User: The target is a response regulator receiver protein from Cyanophyceae: MSQILIVEDEARLAAFVKKGLGKSGFDTLVATDGEQAIELAQTSQPDLLLLDLGLPIKNGWQVMQELRSKGEVLPIVIMTARDDNQCKAAALQAGANDYITKPFLFKDLLGCIQAQLEIACKPTILK

The starting nanobody, numbered sequentially along its chain, is: QWQLVESGGGLVQAGGSLRLSCTASGFTLRLRNVAWYRQTAGNEREWVAFINGFGFTIYAKSVKGRFTISRDNAKNTVYLQMNSLKPEDTAVYYCATNRLRGDSGGHKHWGQGTPVTVSS

Computed backbone of the complex, before any changes:
Amino acid sequence: MSQILIVEDEARLAAFVKKGLGKSGFDTLVATDGEQAIELAQTSQPDLLLLDLGLPIKNGWQVMQELRSKGEVLPIVIMTARDDNQCKAAALQAGANDYITKPFLFKDLLGCIQAQLEIACKPTILK
Amino acid sequence: QWQLVESGGGLVQAGGSLRLSCTASGFTLRLRNVAWYRQTAGNEREWVAFINGFGFTIYAKSVKGRFTISRDNAKNTVYLQMNSLKPEDTAVYYCATNRLRGDSGGHKHWGQGTPVTVSS
Repeated sequence: MSQILIVEDEARLAAFVKKGLGKSGFDTLVATDGEQAIELAQTSQPDLLLLDLGLPIKNGWQVMQELRSKGEVLPIVIMTARDDNQCKAAALQAGANDYITKPFLFKDLLGCIQAQLEIACKPTILK
Repeated sequence: QWQLVESGGGLVQAGGSLRLSCTASGFTLRLRNVAWYRQTAGNEREWVAFINGFGFTIYAKSVKGRFTISRDNAKNTVYLQMNSLKPEDTAVYYCATNRLRGDSGGHKHWGQGTPVTVSS
């Protein structure tokens, strides 16, 4: 069972995502700030990080940088309210693997997560 | 069978250069995160460099400016170009990627390592 670390300080959105992913067969953890996110990523070793950029204490940009500078290779999917190409490019060039814009349908979030987990698991025989 | 295979290690004098390769078989490195680590006897593995699928790279402070990580998706290979080598760079070098489906190890999939020795 794949484990998703949800990093979101807005409790209602975090609960919505946690419930939906649980129903979809994922194990989930929730972090509400960037320091907690880094601690849980290291101690619980999740398969994917779902990361809001606008976190208190340590923002999502800092979380990405710190995890990558420690050698963490886990996929990171960014959640953000910003929907412009400059923000998307900046997130990927800061160490993220994919990006989803708020508000989102749960099915679209699930699709992003499944795609990243399949990249992590795809055999080379696929051309 | 999913494998990462490091190559290109060897003996080199201080100030010299080596290029290490990390080639995947059984799976693709395209779009995958890859990191290089190194390990000396009796110590934990030390992170060296990271690359994602979109051009992001980051380096450990001890190697920044001297080492360059790159990828060649057509060859299913990630490289570590090591310049201005110092005796302190002597280690076994490993590459790793994020966990593969069916992998029983931790949250990383590791190669077997390639030894590098830098003589003074």

None of these binders has been made or tested, so all structures and binding effects are predictions.

Suppose N98->F and H107->R are introduced into the binder. What happens to its binding?

Expert: It likely weakens. In CDR3, N98 rests against target V73 and P75, and phenylalanine extends that reach to D47, L74 and A120. H107 touches target Q45, while arginine hydrogen-bonds to the backbone of Q45 and P46. These added contacts do not explain the decline. The starting design remains the parent sequence, on which the next variant is built.

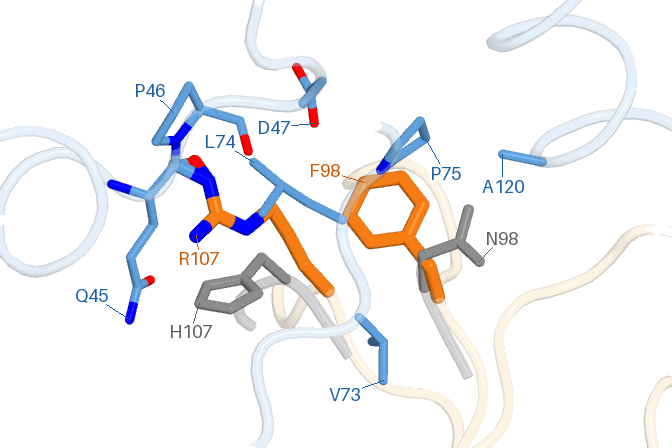
N98->F and H107->R near target Q45, D47, V73 and P75, with old side chains gray, new ones orange and target residues blue. Here and below, any dashes link polar atoms that lie close in one sampled model; a bond that most other predictions lack is treated as absent in the text.

User: What happens to binding when the binder carries F50->I?

Expert: Binding probably deteriorates sharply. F50 in CDR2 lies against target R68 and V73, and with isoleucine the binder has no reliable placement. A smaller, branched side chain may be unable to replace the ring's flat packing surface.

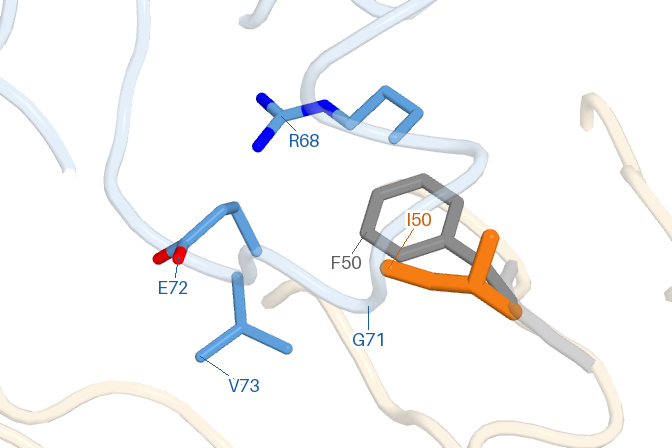
F50->I overlaid on the parent's pose, beside target R68 and V73.

User: Do G26->E and R101->K cost us any binding?

Expert: No, predicted binding holds. Binder position 26 in CDR1 only grazes the target either way. In CDR3, lysine keeps R101's contact with target C121 but loses its salt bridge to E118, suggesting that the bridge matters little in this pose. Neither swap is kept.

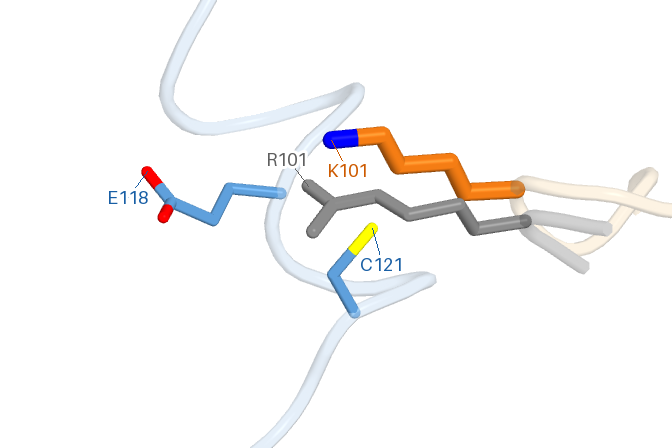
R101->K beside target E118 and C121.

User: Evaluate the effect of F54->L and T97->A on affinity.

Expert: Predicted affinity increases greatly. In CDR2, F54 touches target L92 and N97, whereas leucine meets L126. Binder position 97 in CDR3 only brushes target V73, before and after.

The pose shifts, bringing binder T28 against target I119, R30 into a hydrogen bond with that residue's backbone, and F56 onto target L92. A few contacts go, including binder N33's bond to the target L74 backbone. The smaller side chains may let the binder settle better, though neither can be credited alone. This variant becomes the parent sequence.

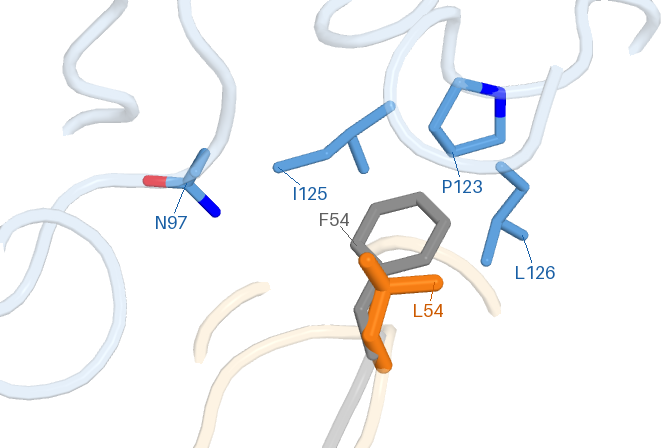
F54->L near target N97 and L126, with the old binder overlaid on the new pose.

User: Do N98->T and H107->R make this a weaker binder?

Expert: Yes, much weaker in the predictions. Threonine keeps N98's contacts with target V73 and P75. H107 has no stable contact in this parent, and arginine only skims target Q45 and D47. Binder T28, R30 and L100 all lose target I119, which may outweigh new CDR2 contacts.

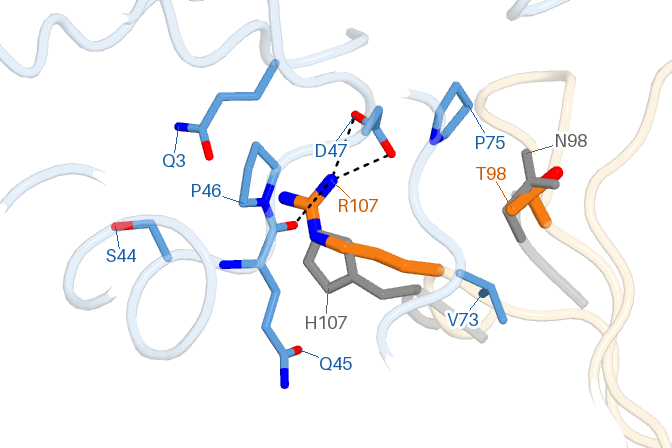
N98->T and H107->R near target Q45, D47, V73 and P75.

User: Suppose we introduce F56->P and R101->Q. How does binding respond?

Expert: It probably weakens greatly. Proline gives up most of F56's contact with target L92. In this parent, R101 hydrogen-bonds to the target backbone at S24 and G25, lies against F26, L117 and E118, and forms a salt bridge with E118. Glutamine, shorter and neutral, keeps only a backbone-to-backbone bond with target L117. Either swap could be responsible.

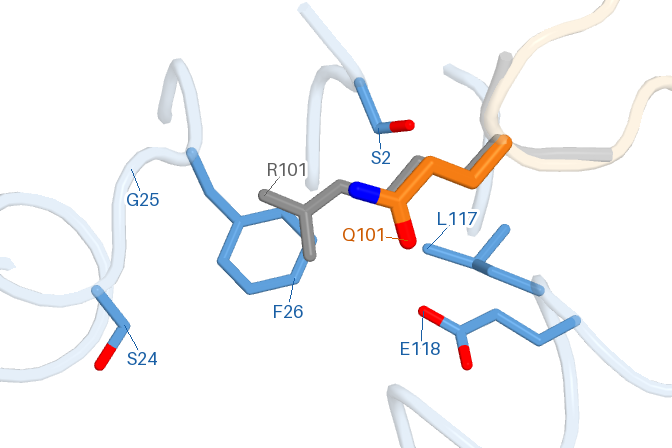
R101->Q beside target S24, G25, F26, L117 and E118.

User: What happens when the binder carries A35->L?

Expert: Binding probably deteriorates severely. A35, at the end of CDR1, lightly touches target V73, and the leucine variant finds no convincing pose. There may be room here for little more than a methyl group.

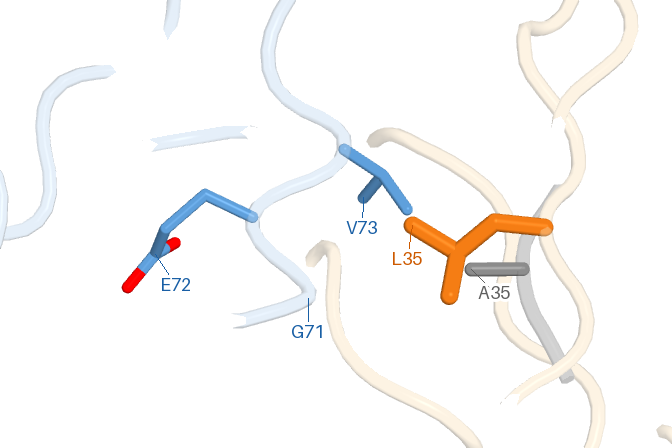
A35->L near target G71, E72 and V73.

User: Does V34->A cost us anything?

Expert: Yes, a great deal of predicted binding. This CDR1 position hardly meets target V73 with either residue. Yet binder T28 and R30 lose target I119, and R101 loses its bond to target S24. Valine here typically faces the nanobody's core, so trimming it may unsettle the loops.

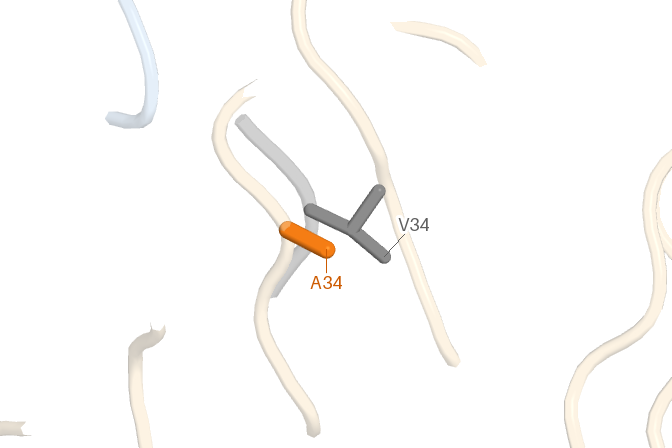
V34->A, with no target residue close enough to show.

User: Evaluate the effect of R30->V and A35->Q on affinity.

Expert: Computed affinity decreases steeply, and no dependable pose emerges. In the parent, R30 bonds to the target I119 backbone and A35 sits near target V73. Removing the arginine or crowding in a glutamine could each disrupt the fit.

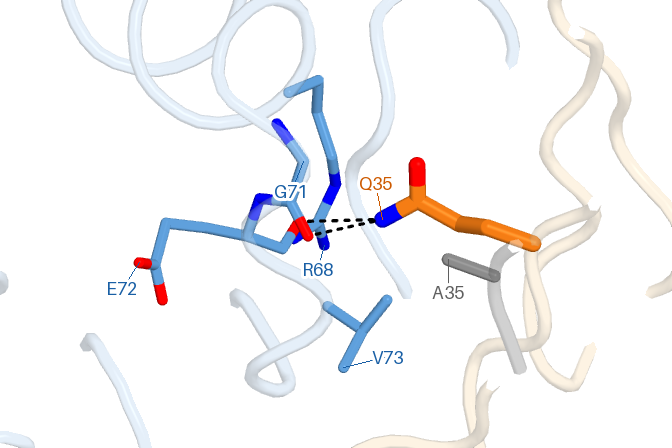
A35->Q near target R68, G71, E72 and V73.

User: Does H107->R alone make the binder weaker?

Expert: Yes, it is predicted to be weaker. Arginine adds only a glancing touch on target Q45, while binder T28 and R30 lose target I119, a distant effect that the local contacts do not explain. The drop is smaller than with N98->T alongside, suggesting that threonine carries its own cost.

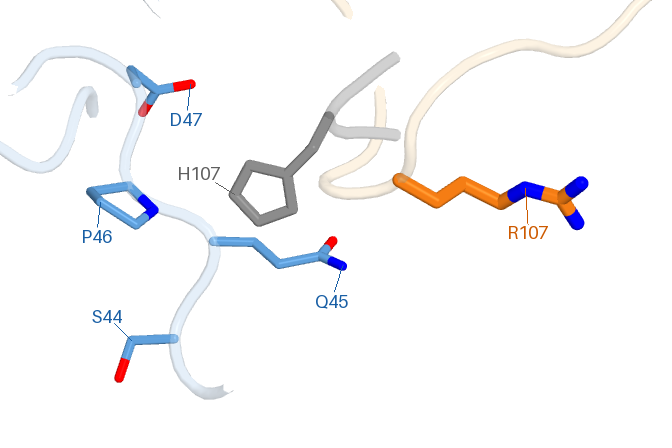
H107->R near target S44, Q45, P46 and D47.

User: Suppose A35->I is introduced. What becomes of binding?

Expert: It likely weakens drastically. Alanine's light touch on target V73 gives way to a complex with no reliable pose. With leucine behaving alike, bulk seems a likelier cause than the pattern of branching.

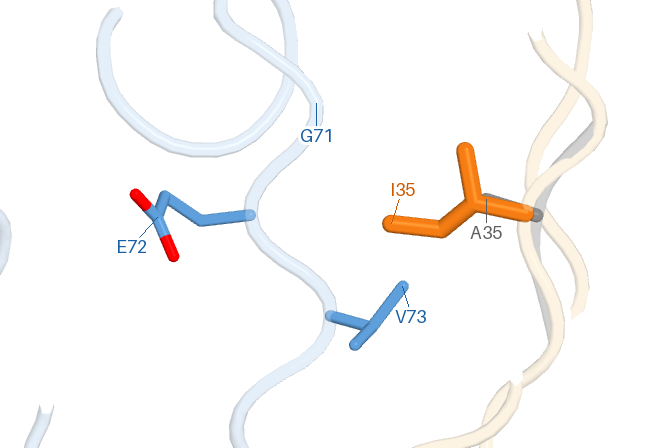
A35->I overlaid on the parent's pose, near target G71, E72 and V73.

User: What happens to binding with N98->Y?

Expert: It probably deteriorates badly. Tyrosine keeps target V73 and P75, adds L74 and A120, and hydrogen-bonds to the D47 backbone. But the pose shifts, pulling binder T28 and R30 off target I119 and binder L100 off target L117. The large ring seems to gain its contacts at the expense of the wider fit.

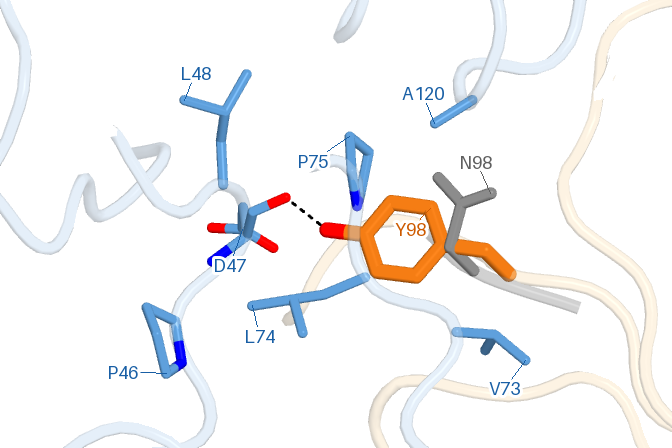
N98->Y among target D47, V73, L74, P75 and A120.

User: Does V34->T cost any binding?

Expert: Yes, a large loss is expected. Contact with target V73 stays marginal, but binder R30 loses its bond to target I119, and R101 its bonds to target S24 and G25. Threonine is shaped like valine but polar, so together with alanine it suggests that both size and hydrophobicity matter here.

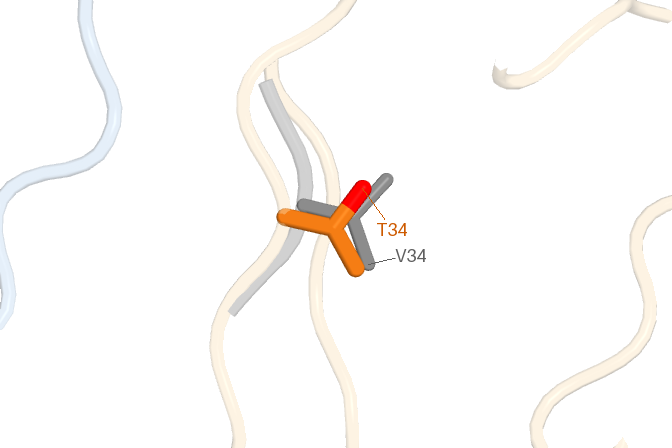
V34->T, with no target residue near enough to draw.

User: Evaluate the effect of T28->I and R101->V on affinity.

Expert: Modelled affinity decreases greatly. Isoleucine loses T28's contact with target I119, and binder R30 lets go too. Valine still meets target L117 and E118, but lacks arginine's charge for the salt bridge and its donors for the S24 and G25 backbone. The two effects cannot be separated.

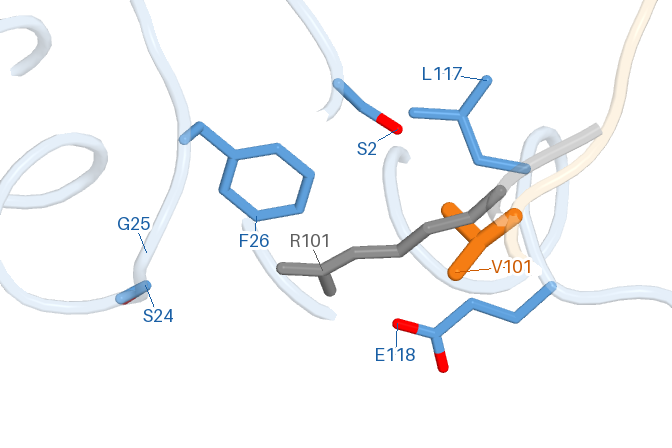
R101->V beside target S24, G25, L117 and E118.

User: Do R30->Q and N98->H make this a weaker binder?

Expert: Yes, probably far weaker. Glutamine loses R30's hydrogen bond to target I119, perhaps for lack of reach, while histidine keeps N98's contacts with target V73 and P75. Binder R101 also loses its bonds to target S24 and G25. Either swap may contribute.

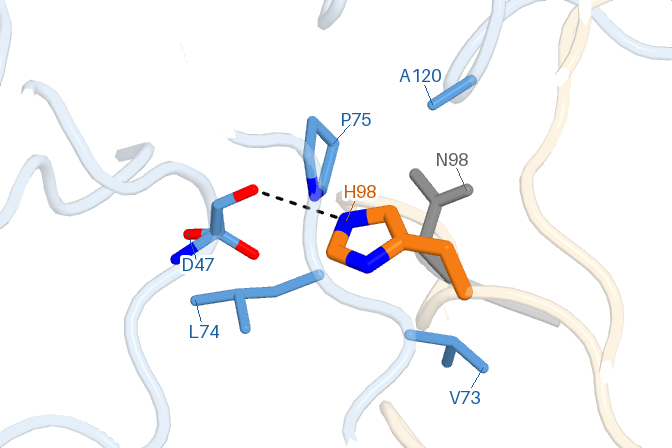
N98->H near target D47, V73 and P75.

User: Suppose L31->I is introduced. What happens to binding?

Expert: It likely improves. L31 in CDR1 only skims target A115, Q116, E118 and I119, whereas isoleucine nestles against I119. Binder F56 also gains target Q93. Branching closer to the backbone seems to put the same hydrophobic bulk where the target can use it. This variant becomes the parent sequence.

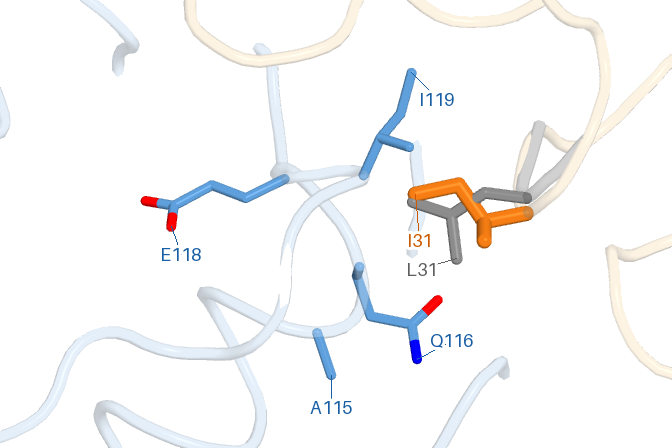
L31->I beside target A115, Q116, E118 and I119.

User: What happens when the binder carries N33->V and R101->I?

Expert: Binding probably deteriorates sharply. N33 in CDR1 hydrogen-bonds to target N97 and the V73 backbone, and R101 holds its network around target E118. The variant adopts a different pose, with valine on target L92, D98 and Y99, and isoleucine on target T124. Neither new side chain can hydrogen-bond, which may leave too little to orient the binder.

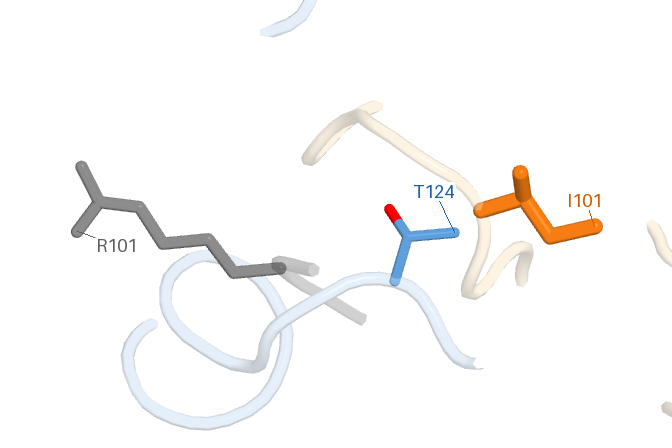
R101->I near target T124, with the old binder overlaid on the new pose.

User: Which design comes out best overall?

Expert: The one carrying L31->I, F54->L and T97->A, which is predicted to bind far better than the start, with a confidently modelled interface.

Its sequence is: QWQLVESGGGLVQAGGSLRLSCTASGFTLRIRNVAWYRQTAGNEREWVAFINGLGFTIYAKSVKGRFTISRDNAKNTVYLQMNSLKPEDTAVYYCAANRLRGDSGGHKHWGQGTPVTVSS

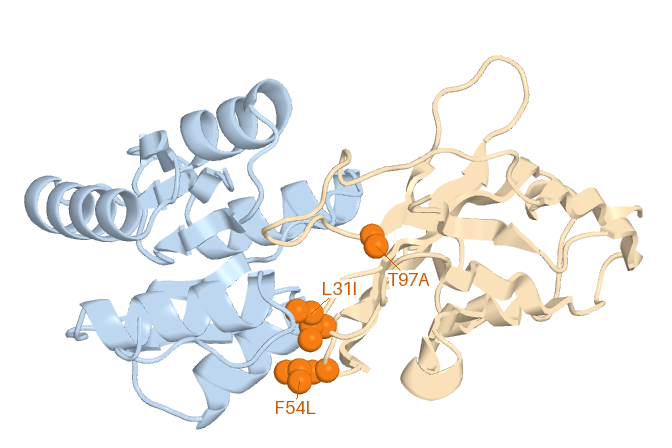
The final complex, with the target pale blue, the binder pale orange and the side chains changed from the start as orange spheres.

User: What does this target want from a binder?

Expert: The predictions favor a close hold on target I119, through packing by binder T28, I31 and L100 and a hydrogen bond from R30. Next to it, they favor arginine at binder position 101, whose length and charge engage both target E118 and the backbone of S24 and G25. Binder R99 adds a salt bridge to target D47.

Around target V73, they favor the binder's compact, polar N33 and N98. The binder's aromatic Y37, W47 and F50, along with I58, cover target R68, S69 and G71, while binder F56 covers target L92 and Q93. Leucine at binder position 54 and alanine at 97 are favored as a pair.

Within the binder, the predictions argue against bulk at 35, a smaller or polar replacement for V34, isoleucine at 50, a large ring at 98 and arginine at 107. They favor preserving the fit of all the loops over adding contacts at any one residue.